The target is the S1 motif domain of translation initiation factor 2 subunit alpha from Saccharolobus islandicus.

Target sequence: GEILIATVKQVFDYGSYVTLDEYGGLQAFLPWSEVSSKWVKNIRDVLKENRKVVVKVIRVDRRKGTVDVSLK

Starting antibody Fv: VH: EVQLVQSGAEVKKPGASVKVSCKASGYTFTSYPIHWVRQAPGQGLEWIGGIVPHYDYTVYRRKFQGRVTMTADTSTSTVYMELSSLRSEDTAVYYCARLVSNDRLDVWGQGTLVTVSS VL: DVQVTQSPSSLSASVGDRVTITCRSSQSLSDSEGKNYLSWYLHKPGKAPQLLIYEASNRASGVPDRFSGSGSGTDFTLTISSLQPEDFATYYCMQGIQVPYTFGQGTKVEIK

Structure prediction before any mutation:
């Protein structure tokens, strides 16, 4: 549930890798289903490489070392 | 040096399954998706799908949905593609490739020939 | 789905010739900032495909400058300015704007 600033790294049609600026660049994944705009036909019109976005942490798996985030 | 090394050739009967491995080295495995592309004899390249390692998020071409499963083992930096209910039309060379951006498959495995014989 | 179609399907040329291959998409491959999600690959029998061009016009690392890509939207071109013996191969374009990612049918370049 934590709200963080992330930097967009790689953008794919189905999601994006981001880094969490406030956690030393820790990698997180932002799937397409967590991009909030219903008017967006292409994820790349919302997410641009190297742009900063505000995300909400929705899952942390300490065993795998994964963080899932959302724009919603 | 970035490398993708695939498992060896397979011969299967119709109705069987095949599981092809793709071992990555020379880069941060969990930072790039791996996609799979095949080429049947005399045919062009056909995209099958891809996986986001570590998160096990997958995307498949519709025609393979229900027959293909992609998994990743981050401890060995290896992706697997399993194709079930094999048909003769599935005879092809199967390639794994690293996706760097939406249109850039920059490093490819050497290919794995899968032969489905009647 | 987005389809891409190449022309020609095959061609014969001599070493030193300029070769042009076209790729046409059924819908625009551009995003709102004008970036084009089209890549070109070289494929030789028994070898893995090799990336030549990404984002329509950027040469991949290690690719000789005789290879160039151009175009935008729906129409794209790969040019080999002076064909070399090692350029005998089949060339594919691929669209990456949306899944499923799709390849053109290929262009076989044969050296006379």
């Amino acid at each position: 549930g934590e709200i963080l600033i992330a930097t967009v790294k790689q953008v794919f049609d189905y999601g994006s890798y981001v880094t969490l600026d406030e956690y030393g660049g820790l990698q997180a994944f932002l799937p397409w289903s967590e991009v909030s705009s219903k008017w967006v036909k292409n994820i790349r019109d919302v997410l641009k490489e190297n742009r900063k976005v505000v995300v909400k942490v929705i899952r942390v798996d300490r065993r795998k070392g994964t963080v899932d985030v959302s724009l919603k | 040096e970035v490398q993708l090394v695939q498992s060896g050739a397979e011969v299967k009967k119709p109705g069987a399954s095949v599981k092809v491995s793709c071992k990555a080295s020379g880069y941060t495995f969990t930072s790039y998706p791996i996609h799979w592309v095949r080429q049947a004899p005399g045919q062009g390249l056909e995209w099958i799908g891809g996986i986001v390692p570590h998160y096990d998020y997958t995307v498949y071409r519709r025609k393979f949905q229900g027959r293909v499963t992609m998994t990743a083992d981050t401890s060995t930096s290896t992706v697997y593609m399993e194709l079930s209910s094999l048909r003769s039309e599935d005879t092809a060379v199967y390639y794994c490739a690293r996706l760097v951006s939406n249109d850039r498959l920059d490093v490819w495995g050497q290919g794995t020939l899968v032969t489905v014989s009647s | 789905d987005v389809q891409v179609t190449q022309s020609p399907s095959s061609l014969s040329a001599s070493v030193g010739d300029r070769v042009t291959i076209t790729c046409r998409s059924s819908q625009s491959l551009s995003d709102s900032e004008g970036k084009n999600y089209l890549s070109w690959y070289l494929h030789k029998p028994g070898k893995a495909p090799q990336l030549l061009i990404y984002e329509a016009s950027n040469r991949a690392s290690g690719v000789p400058d005789r290879f160039s890509g151009s175009g935008s939207g729906t129409d794209f071109t790969l040019t080999i300015s002076s064909l070399q013996p090692e350029d005998f191969a089949t060339y594919y374009c691929m669209q990456g704007i949306q899944v499923p990612y799709t390849f053109g049918q290929g262009t076989k370049v044969e050296i006379k």

All structures and binding effects described here come from computation and would need testing in the laboratory.

The first mutant combines H:Pro33 to Tyr with L:Tyr37 to Gln, and the model suggests that it leaves affinity far lower than before. (H: and L: mark the binder's heavy and light chains, target residues have no prefix, and each chain is numbered sequentially.) In the starting design, H:Pro33 of CDR-H1 nestles against the target's Phe12, Tyr14 and Tyr17, while L:Tyr37 of CDR-L1 rests on Arg44. The mutant cannot be placed reliably on the target, and this result does not separate the two mutations. The starting design remains the baseline, the best design so far.

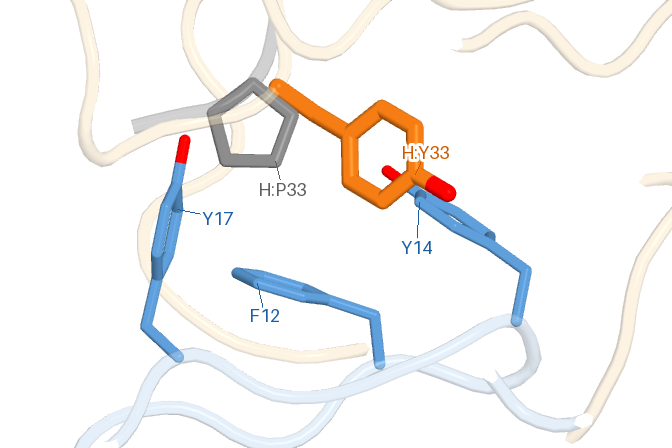
H:Pro33 to Tyr is overlaid on the earlier pose, with the old side chain in gray, the new one in orange and target Phe12, Tyr14 and Tyr17 in blue. Throughout, dashed lines are the polar contacts of just the one model drawn; the description keeps to bonds found in a majority of the models.

The computed binding call for H:Tyr32 to Asn with L:Tyr37 to Asn is a loss. The original rings, in CDR-H1 and CDR-L1, lie against Gln10 and Arg44 respectively. A short, polar asparagine probably cannot replace such a broad packing surface, although there is no dependable model of the complex to check this against. Both tyrosines stay.

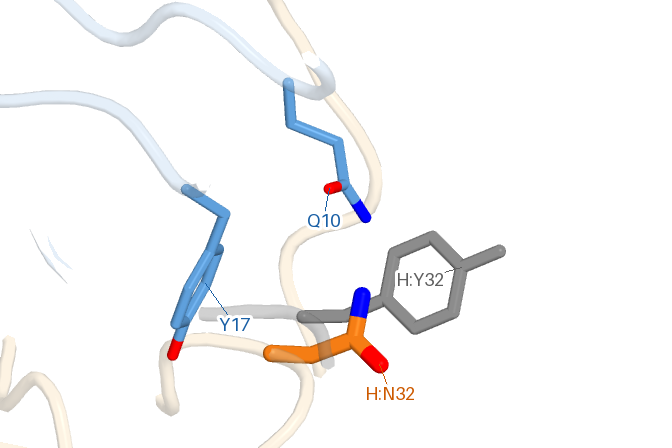
H:Tyr32 to Asn is shown beside target Gln10 and Tyr17.

In the mutant carrying H:Tyr55 to Phe and L:Gln98 to Lys, predicted binding is enhanced. In CDR-H2, phenylalanine keeps the tyrosine's packing against Tyr17, Ala28, Phe29 and Thr66 and also reaches Gln27, so the hydroxyl appears dispensable. In CDR-L3, glutamine only grazes Asp13, whereas lysine packs against it, bringing a positive charge near an acidic residue. Either mutation could account for the gain, and both enter the baseline.

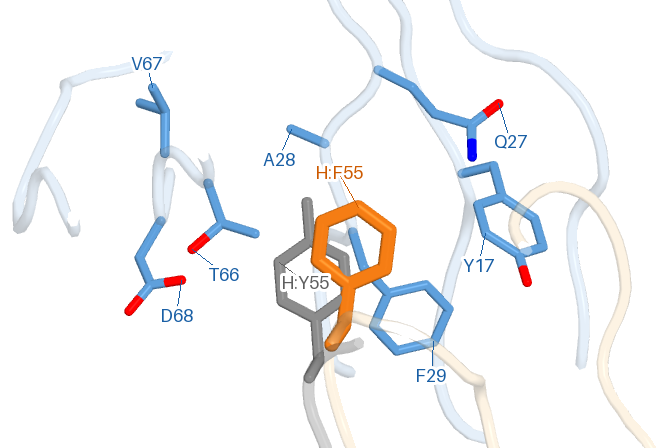
H:Tyr55 to Phe is shown among target residues including Tyr17, Gln27, Ala28, Phe29 and Thr66.

The expected effect of H:Leu99 to Lys on affinity is severely detrimental. This CDR-H3 leucine sits against the ring of Phe12, and with lysine no convincing binding arrangement emerges. A likely reason is the cost of taking a charged group out of water and setting it against a nonpolar surface. Leucine is retained.

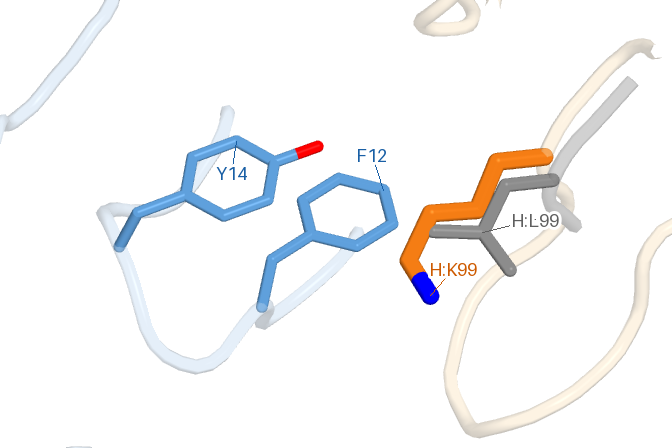
H:Leu99 to Lys is shown with target Phe12 and Tyr14.

Modelled binding under L:Ser32 to Lys is roughly preserved. The CDR-L1 serine forms a hydrogen bond with Asp45, while lysine lies against the same residue without forming a salt bridge. Placing opposite charges near each other thus brings no clear advantage here, and the baseline is unchanged.

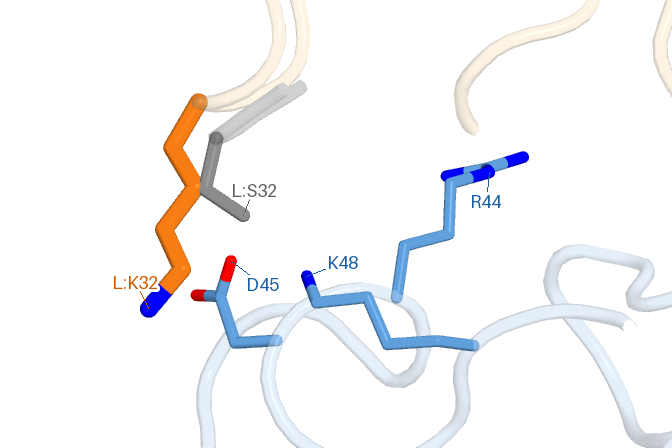
L:Ser32 to Lys is shown near target Arg44, Asp45 and Lys48.

The binder with H:Leu99 to Phe is expected to bind about as avidly as the baseline. Phenylalanine meets Phe12 just as leucine does, and small gains in CDR-H1 accompany the loss of the hydrogen bond from H:Asn102 to Arg44. Read alongside the lysine mutant, this suggests that the position needs a hydrophobic side chain more than a particular shape. Leucine stays.

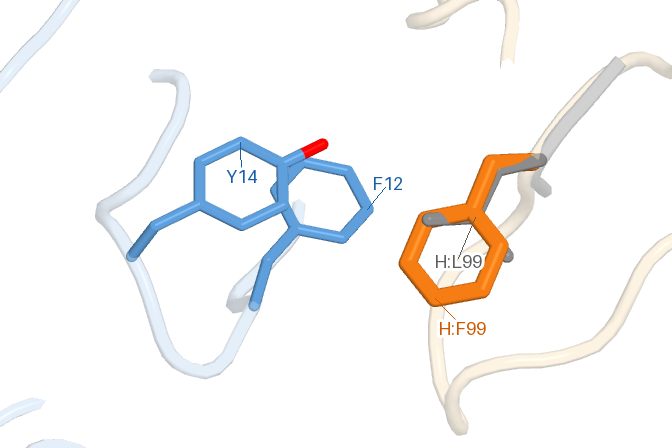
H:Leu99 to Phe is shown with target Phe12 and Tyr14.

The model suggests that L:Val99 to Pro leaves affinity lower than before. This CDR-L3 valine touches Tyr14 and forms a hydrogen bond to Asp13 through its backbone. Proline rests against Asp13 but makes neither of the original contacts. It has no amide hydrogen and restricts the shape of the backbone, which plausibly explains the missing bond. The mutation is dropped.

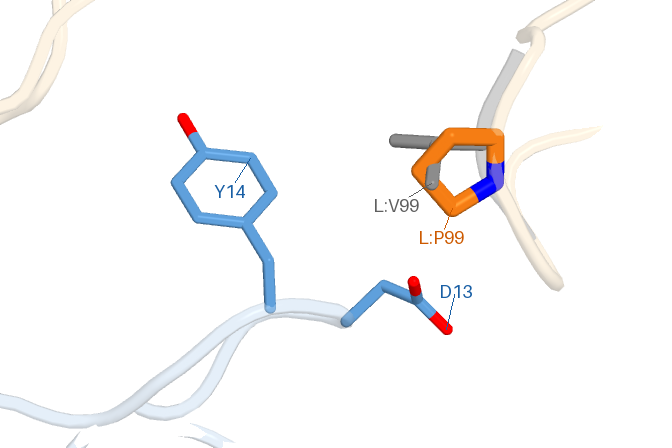
L:Val99 to Pro is shown beside target Asp13 and Tyr14.

For H:Val52 to Leu, the predicted binding call is a loss. The CDR-H2 valine fits against Tyr17 and Phe29, and leucine reaches Tyr14 as well. However, the backbone hydrogen bonds from H:Tyr32 to Tyr17 and from H:His54 to Lys64 disappear. The larger side chain may gain its contact by nudging its neighbours out of place. Valine is kept.

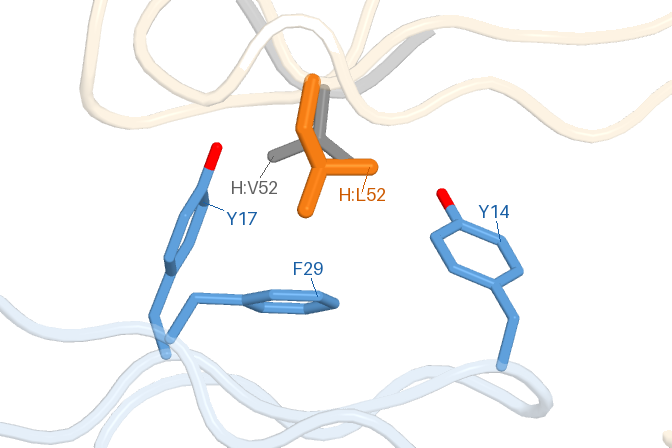
H:Val52 to Leu is shown with target Tyr14, Tyr17 and Phe29.

In the mutant pairing L:Val99 to Pro with L:Tyr101 to Ile, computed binding is greatly diminished. Proline again forfeits the backbone bond to Asp13. Nearby in CDR-L3, L:Tyr101 skims Phe12, Asp13 and Tyr14, while isoleucine only brushes Asp13. The pair fares worse than proline alone, so the tyrosine seems to matter more than its light contacts imply, perhaps by supporting the surrounding loops. Neither mutation is adopted.

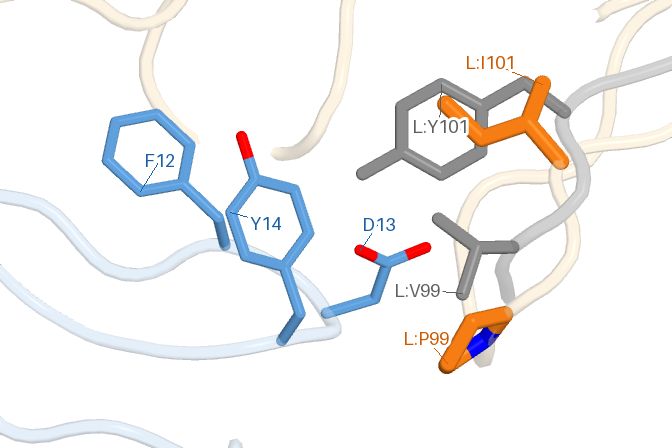
L:Val99 to Pro and L:Tyr101 to Ile are shown with target Phe12, Asp13 and Tyr14.

Little effect on affinity is expected from L:Val99 to Lys. Lysine gives up the valine's contact with Tyr14 but keeps the backbone hydrogen bond to Asp13. The contrast with proline suggests that this bond counts for more than the side-chain packing. With no clear gain, valine remains in the baseline.

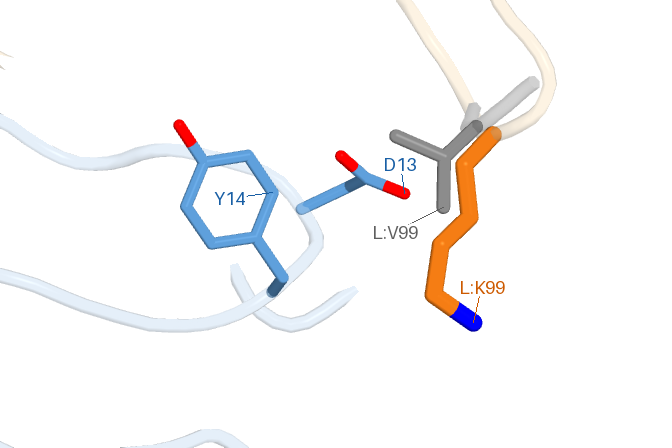
L:Val99 to Lys is shown beside target Asp13 and Tyr14.

Predicted binding under H:Pro33 to Tyr alone is badly impaired. In the baseline, proline sits against Phe12 and Tyr17, whereas the mutant yields no trustworthy complex. This mutation is therefore damaging even with L:Tyr37 intact. The target's aromatic rings probably leave too little room for tyrosine, and proline may also help to shape CDR-H1. It stays in place.

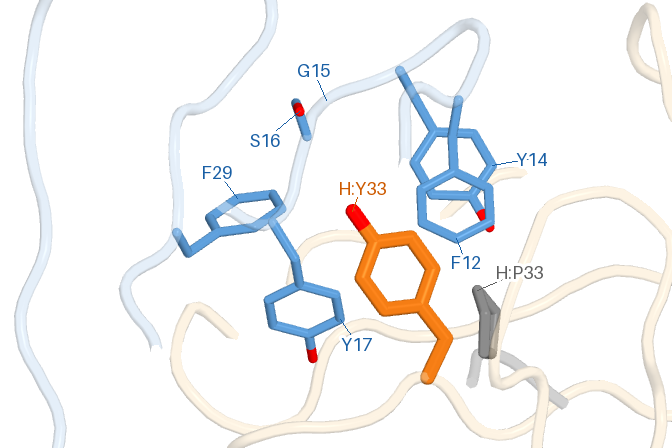
H:Pro33 to Tyr is shown among target residues including Phe12, Tyr14, Tyr17 and Phe29.

The binder with H:Val52 to Ile is predicted to bind less avidly than the baseline. Like leucine, isoleucine adds Tyr14 to the contacts with Tyr17 and Phe29, and the same backbone bonds from H:Tyr32 and H:His54 are lost. L:Asp31 also comes close to the similarly charged Asp45. Since isoleucine shares valine's beta branching, extra volume is the likelier problem at this position. Valine is retained.

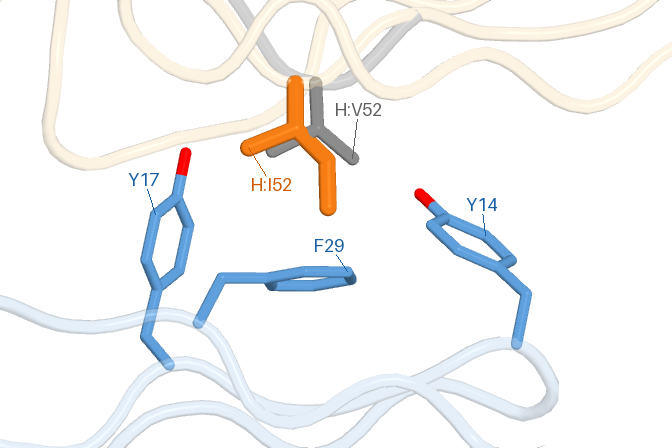
H:Val52 to Ile is shown with target Tyr14, Tyr17 and Phe29.

The model suggests that L:Val99 to Tyr leaves affinity much lower than before. Valine engages Asp13 and Tyr14, but the mutant's placement is too uncertain to read contacts from. A flexible lysine is tolerated here, so the rigid bulk of the ring may be what keeps the backbone from settling against Asp13. The baseline stands.

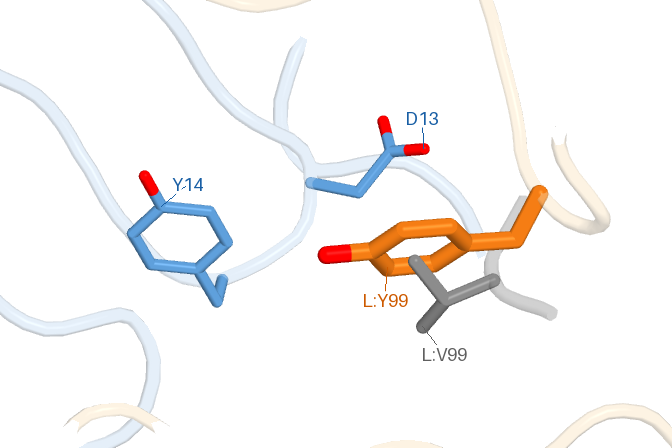
L:Val99 to Tyr is shown beside target Asp13 and Tyr14.

The computed binding call for H:Asp56 to Trp with H:Asn102 to Tyr is essentially no change. In CDR-H2, a salt bridge to Lys64 gives way to a glancing tryptophan contact. In CDR-H3, the hydrogen bond to Arg44 is lost and tyrosine finds no lasting partner. These polar links may contribute little, or new CDR-H1 contacts with Gln10 and Tyr14 may offset their loss. Neither mutation is carried forward.

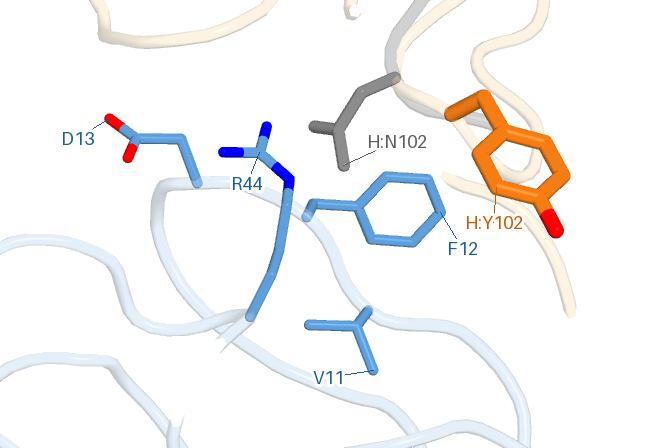
H:Asn102 to Tyr is shown with target Val11, Phe12, Asp13 and Arg44.

In the H:Val100 to Ala mutant, modelled binding is enhanced. This CDR-H3 valine lies at the fringe of Gln10 and Phe12, and alanine only grazes Gln10. The bond from H:Asn102 to Arg44 drops out, so the contacts do not explain the gain. A smaller side chain might let the loop settle more easily. Alanine joins the baseline.

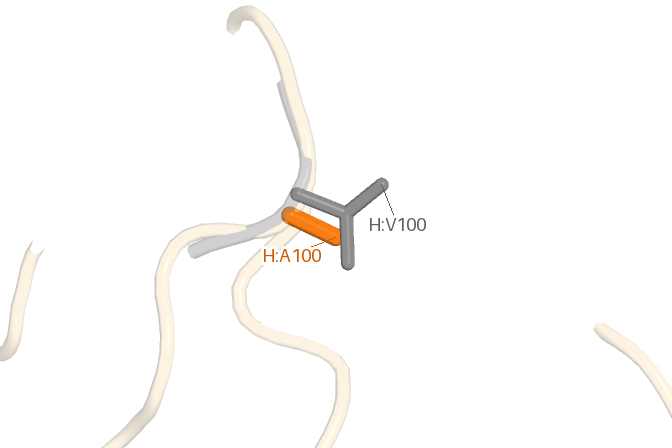
H:Val100 to Ala is shown with no target residue close enough to be drawn.

The predicted effect of L:Ser32 to Gly on affinity is beneficial. In the current baseline, serine forms hydrogen bonds with Asp45 and Lys48. Glycine makes no persistent contact, but L:Ile97 now packs against Arg44. As the lysine mutant also suggests, the serine's bonds seem expendable, and glycine's backbone freedom may allow the light-chain loops a better fit. The mutation is carried forward.

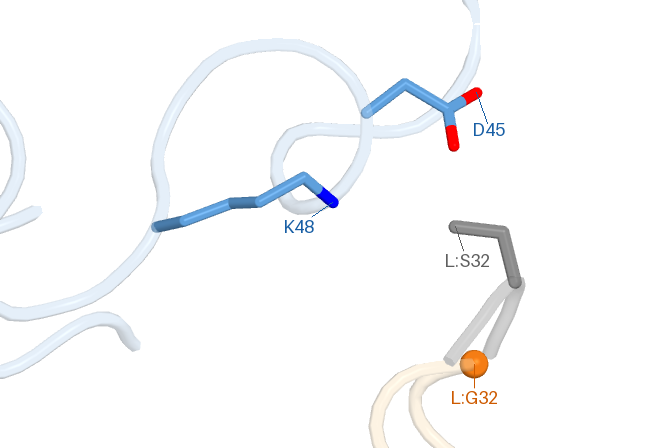
L:Ser32 to Gly is shown near target Asp45 and Lys48.

Under H:Ser31 to Tyr together with L:Tyr101 to Leu, computed binding is severely impaired. The CDR-H1 serine makes only faint contact with Gln10, Tyr17 and Gln27, whereas tyrosine packs against Gln27 and bonds to it through the backbone. Leucine loses the light contacts of L:Tyr101 with Phe12, Asp13 and Tyr14, and the backbone bond from H:His54 to Lys64 also goes. The result fits a supporting role for L:Tyr101, although the heavy-chain mutation may share the blame. Both are discarded.

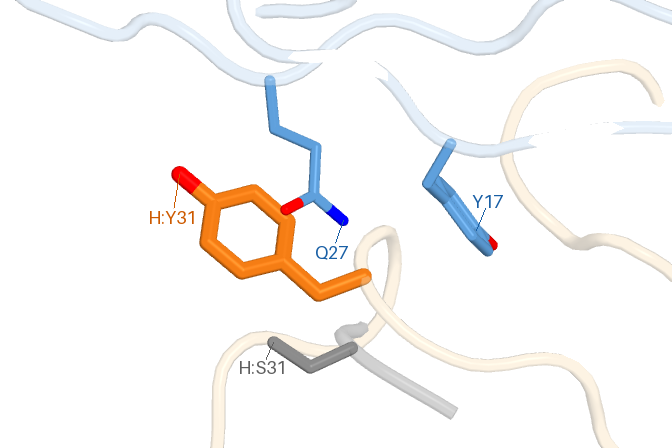
H:Ser31 to Tyr is shown beside target Tyr17 and Gln27.

The best design overall carries H:Tyr55 to Phe, H:Val100 to Ala, L:Ser32 to Gly and L:Gln98 to Lys. It is predicted to bind far better than the starting design, with moderate confidence in the modelled interface.

Final design: VH: EVQLVQSGAEVKKPGASVKVSCKASGYTFTSYPIHWVRQAPGQGLEWIGGIVPHFDYTVYRRKFQGRVTMTADTSTSTVYMELSSLRSEDTAVYYCARLASNDRLDVWGQGTLVTVSS VL: DVQVTQSPSSLSASVGDRVTITCRSSQSLSDGEGKNYLSWYLHKPGKAPQLLIYEASNRASGVPDRFSGSGSGTDFTLTISSLQPEDFATYYCMQGIKVPYTFGQGTKVEIK

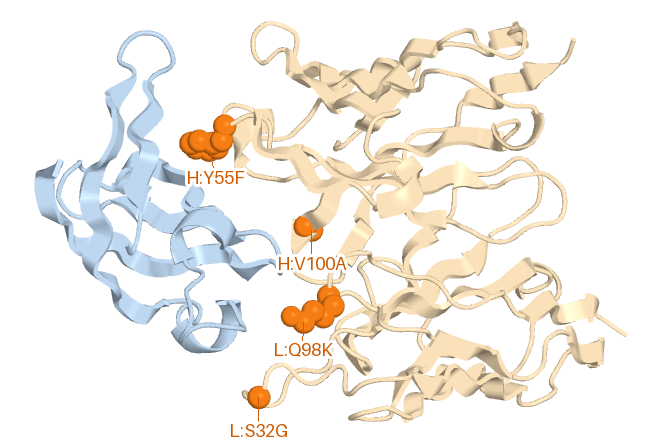
The final complex is shown with the target in pale blue, the binder in pale orange and the mutated side chains as orange spheres.

The predictions favor a binder that fits closely around the target's aromatic patch of Phe12, Tyr14, Tyr17 and Phe29. Compact side chains suit H:Pro33 and H:Val52, while H:His35, H:Phe55 and H:Tyr57 supply rings that pack against the patch. Opposite Phe12, H:Leu99 is best kept hydrophobic, with phenylalanine serving about as well. Around Asp13, the models favor an intact backbone hydrogen bond from L:Val99 and probably the ring of L:Tyr101. L:Lys98 also sits here, although its benefit is seen only together with H:Phe55. L:Tyr37 and L:Ile97 pack against Arg44, and at the margins the small H:Ala100 and L:Gly32 are preferred.

The predictions disfavor added bulk at H:Pro33 or H:Val52, a positive charge at H:Leu99, and proline or tyrosine at L:Val99. Replacing H:Tyr32, L:Tyr37 or L:Tyr101 also looks risky, though that evidence comes only from paired mutations. On this surface, predicted affinity gains more from preserving the close central fit and trimming its edges than from adding large hydrophobic side chains.